The target is a YlxP-like protein from Clostridiaceae, and the binder is a nanobody.

Target: MVIAFGVFHLKLHEAHSLKEKRSVTQSLIHRIRNKFNASCSEVGLNDVIGDIEIGVCVVNSSKVVAEKQAAQIGEFIYNHAQAELIEERVELIYV

Starting nanobody: EVQLQASGGGLVQAGGSLRLSCAASGRTISNFKAAWFRQAPGKEREFVTAINSDGVPLSYTDSVKGRFTISRDNAKNTVYLEMNSLKPEDTAVYYCATRVVQSSDDVDNQELYNYWGQGTQVTVSS

Modelled complex:
């Protein structure tokens, strides 16, 4: 069994309040959950207006499939988040 | 969305040298592992070498050890393959590839690479 998890750091240049930041963050989280059937949450920088840190994970029996899903999630964030993706780290865990 | 362009191939005599470049555009590859693969005429694509995101070489296939050096310049979003003491057996199309996973040890498994360049031809004459 393989778990792929990623941590993604985004810069949010246009938000002026935590309410605006959280609106962008929750929209992205719901879209990732729906499109990829992934576990996804804000995992850091929760009270920082200009920064979003989200964690995502997927489970699969196939290493190849898990890596492809992780790459597709990163591509989705880069192209569709209303924030700038500035760093990503993706890891595999064998169970 | 990550686009890789391999270049620097050409015709060279045995014992010569070439330097291949793999320039990335779109999303940065500075957090990705990178590798070079090659495919000789009538053969399957084979692993040559890989490099970690921090610029540390991870492995080399035995036939190129001591002759080839992988490197990267993350500021230029580019990976390199320096090839010395070239042999006719090195004749192939050379492909660069990247993968998003940082912690895996299976660097020679081409199925794990997410983004691929179109390749550059290297021809070594005797």
């Amino acid at each position: 069994m393989v778990i792929a998890f990623g941590v993604f750091h985004l810069k949010l240049h246009e938000a002026h309040s935590l309410k605006e930041k959280r609106s962008v963050t929750q929209s992205l989280i719901h879209r990732i959950r729906n499109k990829f059937n992934a576990s996804c949450s804000e995992v850091g920088l929760n009270d920082v207006i200009g920064d979003i840190e989200i964690g995502v994970c997927v489970v699969n029996s196939s290493k190849v499939v898990a890596e492809k899903q992780a790459a597709q999630i990163g591509e989705f964030i880069y192209n569709h988040a209303q924030a700038e993706l500035i760093e990503e780290r993706v890891e595999l865990i064998y169970v | 969305e990550v686009q890789l362009q391999a270049s620097g191939g050409g015709l060279v005599q045995a014992g010569g040298s070439l330097r291949l470049s793999c320039a990335a555009s779109g999303r940065t590859i500075s957090n990705f592992k990178a590798a070079w693969f090659r495919q000789a005429p009538g053969k399957e694509r084979e692993f040559v070498t890989a490099i970690n995101s921090d610029g540390v070489p991870l492995s080399y296939t035995d036939s190129v050890k001591g002759r080839f050096t992988i490197s990267r310049d993350n500021a230029k979003n580019t990976v390199y393959l320096e090839m010395n003491s070239l042999k006719p057996e090195d004749t192939a199309v050379y492909y660069c590839a990247t993968r998003v996973v940082q912690s895996s040890d299976d660097v020679d498994n081409q199925e794990l690479y997410n983004y691929w360049g179109q390749g550059t031809q290297v021809t070594v004459s005797s």

The target's site combines a helical face, from Lys63 to Asn79, with neighbouring strand residues, from Leu85 to Tyr94. Glutamates lie among hydrophobic residues such as Ala71, Tyr78, Val90 and Leu92. The nanobody meets this surface mainly through its CDR1 and CDR3 loops. Numbering is sequential along each chain, not by an antibody scheme, and every mutation is in the binder. All structures and outcomes here come from computation, not experiment.

## Variant 1

Arg27→Leu, Val100→Leu and Asn114→Asp go into the starting design. Arg27 forms a salt bridge with target Glu88, Val100 touches target Ala71 and Val90, and Asn114 also touches Ala71.

The variant ranks far lower and cannot be placed reliably on the target. Losing a positive charge and adding a negative one probably suits this acidic surface poorly.

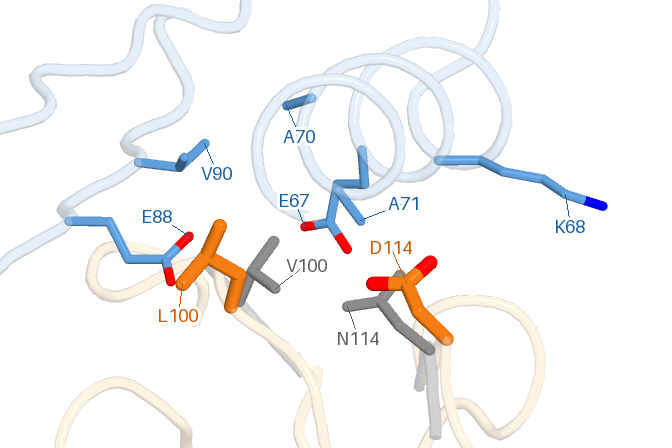
Val100→Leu and Asn114→Asp near target Ala71 and Val90, with old side chains gray, new ones orange and target residues blue. Throughout, dashed lines are the polar contacts of just the one model drawn; only those that persist from model to model count as bonds in the text.

## Variant 2

The starting design receives Thr28→Pro, Val56→Glu, Val100→Leu and Asp105→Thr. Only Val100 has steady contacts beforehand, with target Ala71 and Val90.

Predicted affinity is higher, and all four mutations carry forward. Pro28 rests against target Tyr78, Leu100 reaches target Glu88 and Val90, Thr105 grazes target Tyr94, and Glu56 has no steady partner. Added nonpolar packing plausibly helps, though no mutation is isolated.

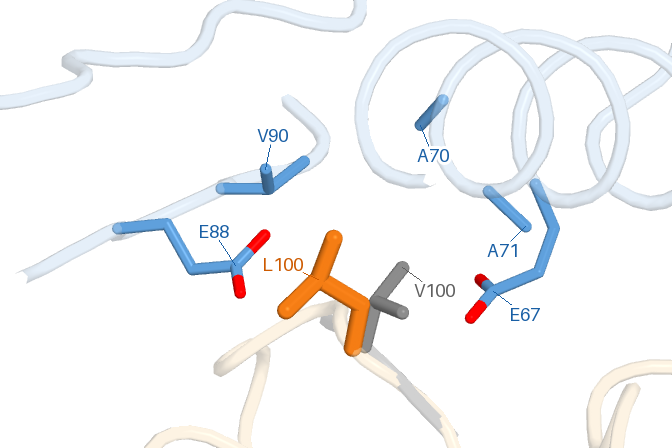
Val100→Leu beside target Ala71, Glu88 and Val90.

## Variant 3

The mutations are Phe32→Gly, Asp106→Glu, Glu111→Ile and Leu112→Asn. Phe32 brushes target Glu88, and Asp106 bonds with target Lys63 and Tyr94. Glu111 touches target Val64, while Leu112 covers target Lys63, Val64 and Glu67.

By the model, binding is much less likely, and no dependable pose emerges. Polar asparagine may be a poor substitute for leucine against the helix, and glycine may loosen CDR1.

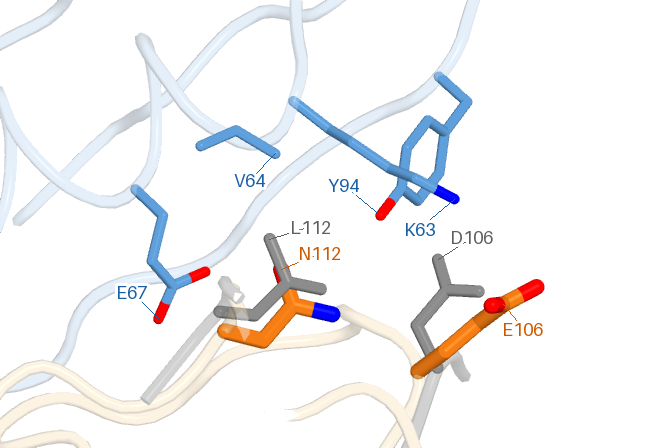
Asp106→Glu and Leu112→Asn, overlaid on the earlier pose, near target Lys63, Val64 and Tyr94.

## Variant 4

Arg27→Gln, Asn31→Phe and Val101→Ala come together. Arg27 pairs with target Glu75 and Glu88, Asn31 touches Glu88, and Val101 nestles among target Glu67, Val90, Glu91 and Leu92.

This variant is far inferior by the score, with its placement unresolved. Glutamine cannot form salt bridges, and alanine probably underfills the space between helix and strand.

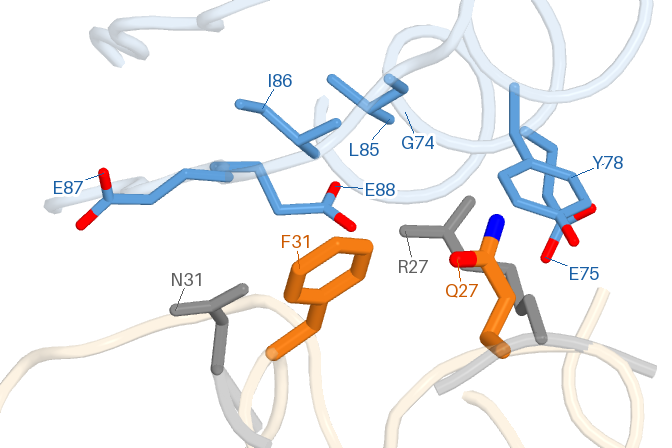
Arg27→Gln and Asn31→Phe, overlaid on the earlier pose, near target Glu75, Tyr78 and Glu88.

## Variant 5

Arg99→Tyr and Asp106→Ser change residues that form salt bridges with target Glu67 and Lys63, respectively.

Predicted affinity is much lower, and the new contacts are uncertain. Removing both charge pairs from the helix is a likely cause.

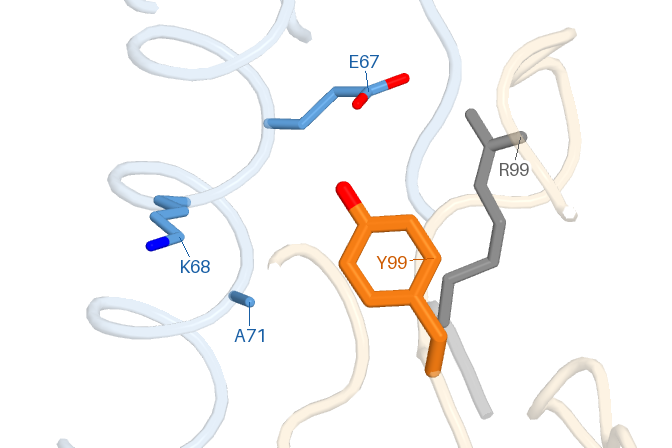
Arg99→Tyr beside target Glu67, Lys68 and Ala71.

## Variant 6

Next come Gln102→Lys and Asn109→Trp. Gln102 makes a backbone-to-backbone hydrogen bond with target Val90, and Asn109 lightly touches target Lys63.

The pair ranks far lower, without a trustworthy pose. Lysine could in principle keep the backbone bond, so tryptophan's bulk is a suspect, but either mutation could be responsible.

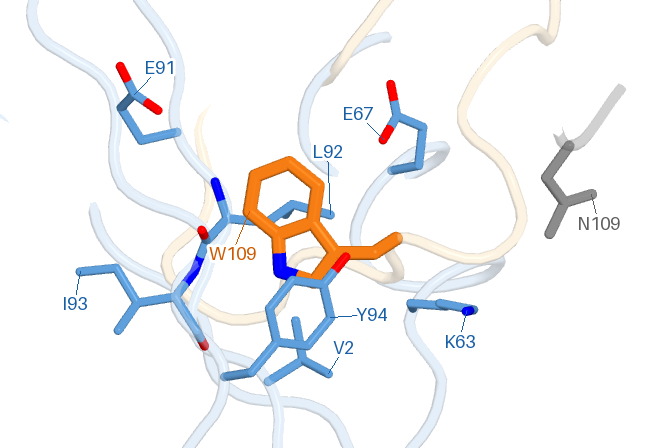
Asn109→Trp, overlaid on the earlier pose, near target Lys63, Glu67 and Tyr94.

## Variant 7

This variant carries Pro28→Tyr, Glu111→Asp and Tyr115→Phe. Pro28 lies against target Tyr78 and Glu111 against target Val64, while Tyr115 hydrogen-bonds to target Glu75.

The set is expected to reduce affinity sharply, and the model settles on no clear arrangement. The missing hydroxyl at 115 and altered packing at the other positions may all contribute.

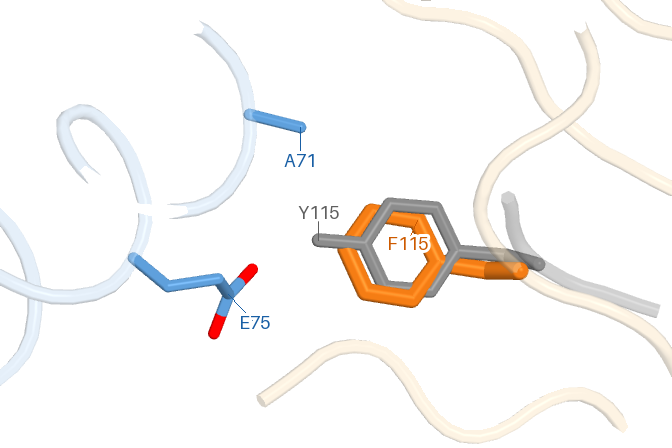
Tyr115→Phe beside target Ala71 and Glu75.

## Variant 8

Arg99→Asn accompanies Tyr115→Phe. The old residues supply a salt bridge to target Glu67 and a hydrogen bond to target Glu75.

The variant ranks lower. Asn99 hydrogen-bonds to Glu67, Phe115 merely rests against Glu75, and binder Asp106 loses its bond to target Tyr94. Both glutamates appear to receive weaker partners.

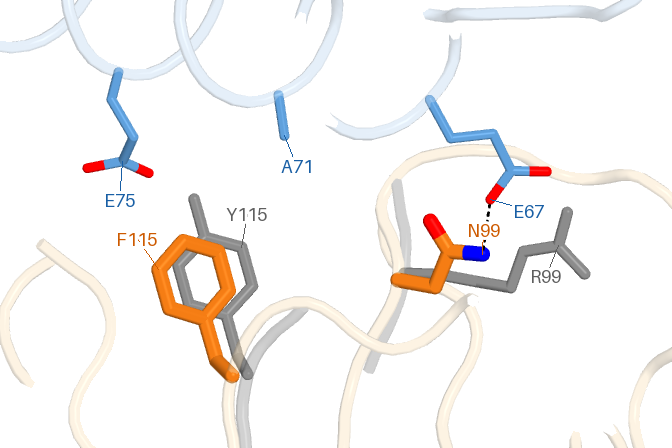
Arg99→Asn and Tyr115→Phe with target Glu67, Ala71 and Glu75.

## Variant 9

CDR3 takes Leu100→Pro, Asn109→Gln, Leu112→Ile and Asn114→Phe. Leu100 contacts target Glu88 and Val90, Asn109 grazes target Lys63, and Leu112 and Asn114 lie along the target helix.

Predicted affinity falls a long way, and no pose is convincing. Proline may distort the loop, and phenylalanine may crowd target Ala71.

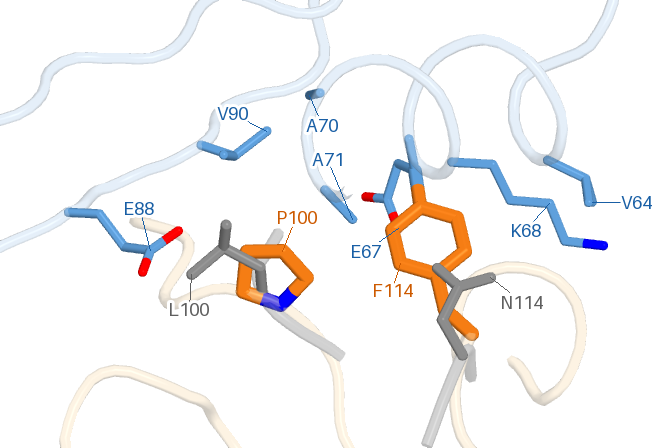
Leu100→Pro and Asn114→Phe near target Ala71, Glu88 and Val90.

## Variant 10

The mutations are Arg27→Lys, Asn31→Tyr, Val101→Leu and Leu112→Asn. Arg27 and Asn31 meet target Glu88, while Val101 and Leu112 both touch target Glu67.

The result ranks far lower and has no reliable placement. Keeping the charge at 27 and the hydrophobicity at 101 is insufficient in this combination. Shape may matter, though the other mutations could explain the drop.

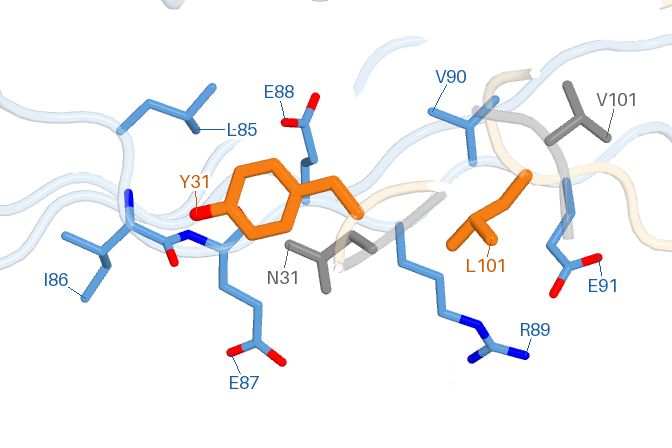
Val101→Leu and Asn31→Tyr, overlaid on the earlier pose, near target Glu88, Val90 and Glu91.

## Variant 11

Val101→Asn changes the residue between target Glu67 and Leu92, and Tyr115→Gln changes a partner of target Glu75.

The model finds binding far less likely and leaves the geometry uncertain. Asparagine probably fits the partly hydrophobic recess poorly, and glutamine may not reach Glu75.

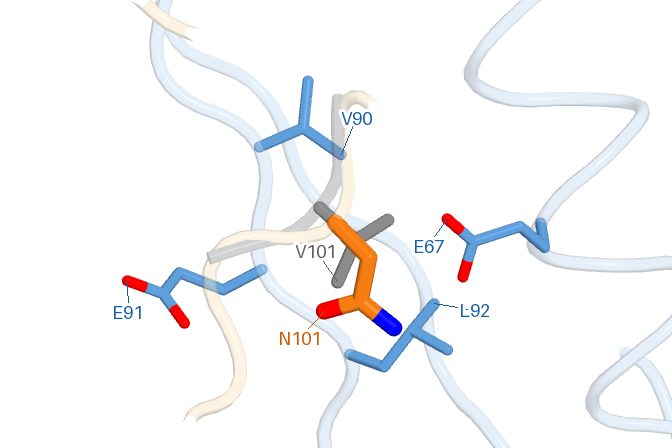
Val101→Asn, overlaid on the earlier pose, among target Glu67, Val90 and Leu92.

## Variant 12

Leu100→Val and Thr105→Asp restore starting residues, alongside Gln102→Ala and Gln110→Glu. Leu100 touches target Glu88 and Val90, Gln102 bonds to Val90's backbone, Thr105 brushes target Tyr94, and Gln110 has no steady contact.

Predicted affinity is about the same, so variant 2 remains the best design so far. Val100 shifts to target Ala71, and Ala102 keeps the backbone bond, suggesting that the glutamine side chain is dispensable.

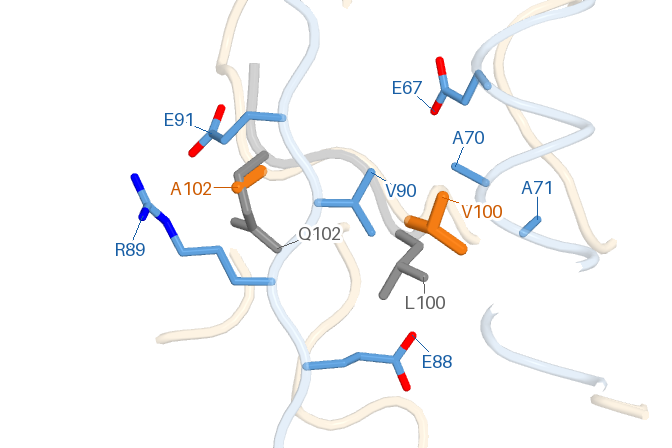
Leu100→Val and Gln102→Ala near target Ala71, Glu88 and Val90.

## Variant 13

Asp54→Asn and Leu58→Ala alter CDR2 residues without steady target contacts, while Asn109→Asp alters one that grazes target Lys63.

The variant is superior by the score and becomes the best design so far. Asp109 forms a salt bridge with Lys63, a positive spot on an acidic surface. That is the likeliest explanation, although the CDR2 mutations, still without partners, could act indirectly.

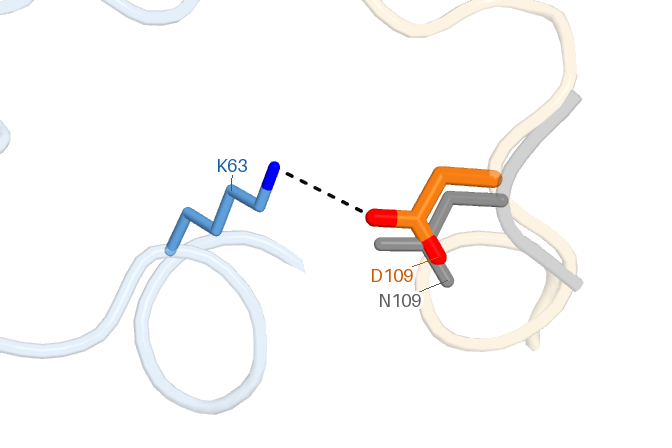
Asn109→Asp beside target Lys63.

## Variant 14

Gly26→Ser and Lys33→Thr both lie in CDR1. Gly26 skims target Tyr78, and Lys33 has no steady contact.

The pair is expected to enhance affinity, and both are kept. Their own contacts are unchanged and do not explain the gain. Binder Arg27 now packs against target Gly74, and binder Tyr115 against target Ala71, so the loops may settle differently.

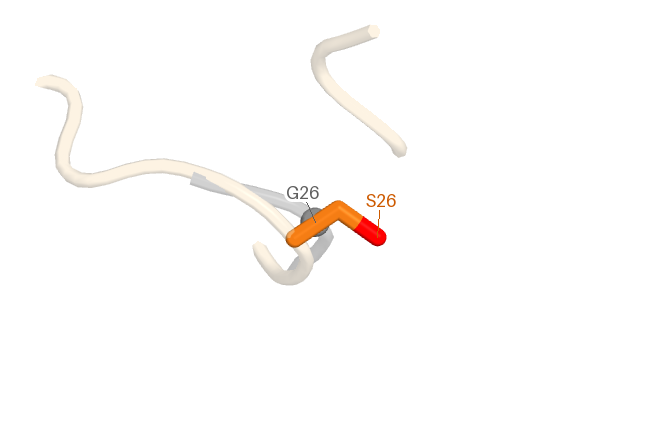
Gly26→Ser, with no target residue near enough to draw.

## Variant 15

Asn31→Thr and Leu100→Phe replace residues that touch target Glu88, with Leu100 also meeting target Val90.

This ranks far below variant 14. Thr31 hardly reaches Glu88, and Phe100 leaves the strand for target Ala70, Ala71 and Glu75. The packing gained in variant 14 disappears, though other contacts form. The ring may be too large for leucine's place.

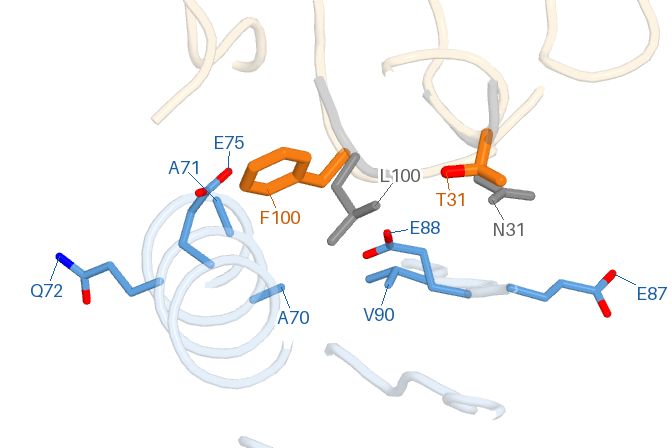
Leu100→Phe and Asn31→Thr near target Ala71, Glu75 and Glu88.

## Variant 16

Ser26→Gly, Leu100→Val and Thr105→Asp all restore starting residues. Ser26 brushes target Tyr78, Leu100 lies against target Glu88 and Val90, and Thr105 now lacks a steady partner.

Predicted affinity is lower. Val100 touches target Ala70, Ala71 and Val90, while binder Val101 loses Val90 and binder Tyr115 loses Ala71. Because variant 12 tolerates the same reversions at 100 and 105, Ser26 or the surrounding sequence may make the difference.

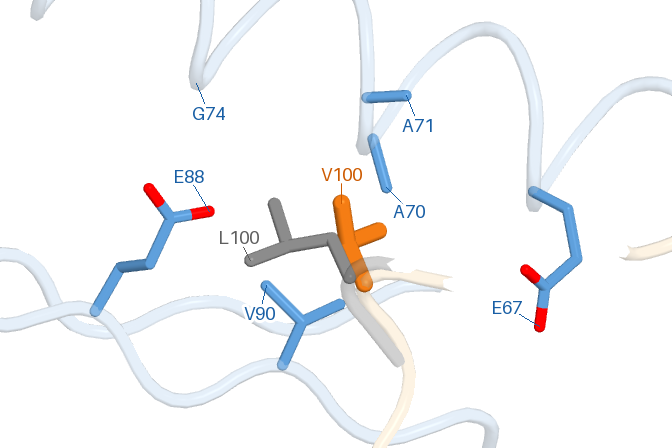
Leu100→Val among target Ala70, Ala71 and Val90.

## Variant 17

Arg27→Phe comes with Phe32→Tyr. Arg27 bonds to the backbone of target Gly74, lies against target Tyr78 and pairs with target Glu88, which Phe32 only grazes.

The variant is far inferior by the score and cannot be positioned with confidence. Phenylalanine's ring can replace neither polar interaction, which probably contributes.

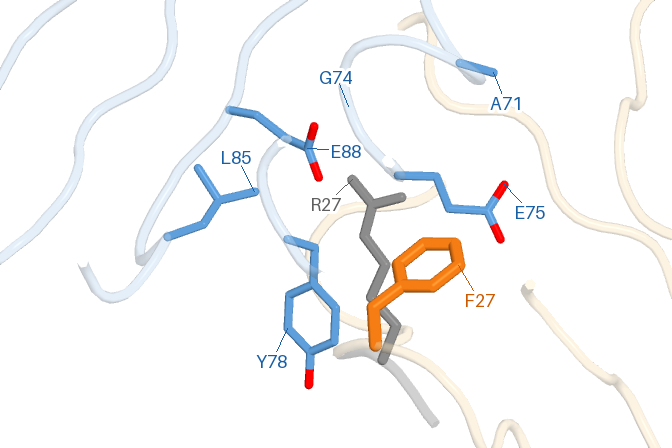
Arg27→Phe near target Gly74, Tyr78 and Glu88.

## What this target wants from a binder

Variant 14 is the best design overall. It ranks far above the start, and its predicted interface is moderately confident.

Final nanobody: EVQLQASGGGLVQAGGSLRLSCAASSRPISNFTAAWFRQAPGKEREFVTAINSNGEPASYTDSVKGRFTISRDNAKNTVYLEMNSLKPEDTAVYYCATRLVQSSTDVDDQELYNYWGQGTQVTVSS

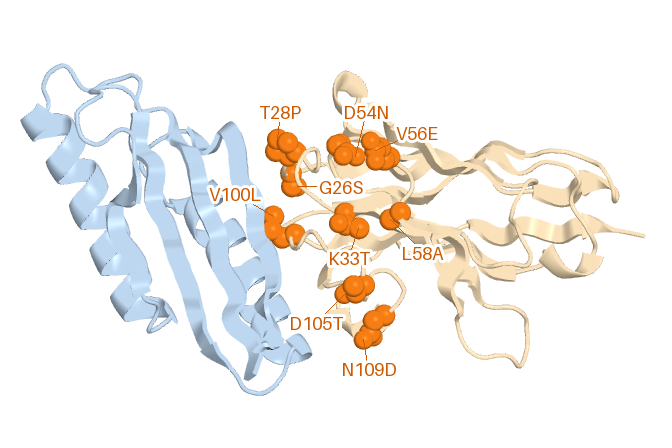
The final complex, with the target pale blue, the binder pale orange and side chains that differ from the start as orange spheres.

The predictions favor a compact hydrophobic centre surrounded by matched polar partners. At the centre, they favor medium-sized aliphatic residues: leucine at 100, with valine tolerated in one setting, Val101 between the target's helix and strand, and Leu112 against the helix. Position 102 bonds to target Val90 through its backbone, with either glutamine or alanine.

Around this centre, they favor Arg27 for target Glu88 and Gly74, Arg99 for target Glu67, Asp109 for target Lys63, and the Tyr115 hydroxyl for target Glu75. Pro28 adds packing against target Tyr78.

They disfavor replacing either arginine, putting polar residues at 101 or 112, and introducing aromatic rings at 31, 100, 109 or 114. Every variant combines mutations, so each positional preference remains an inference.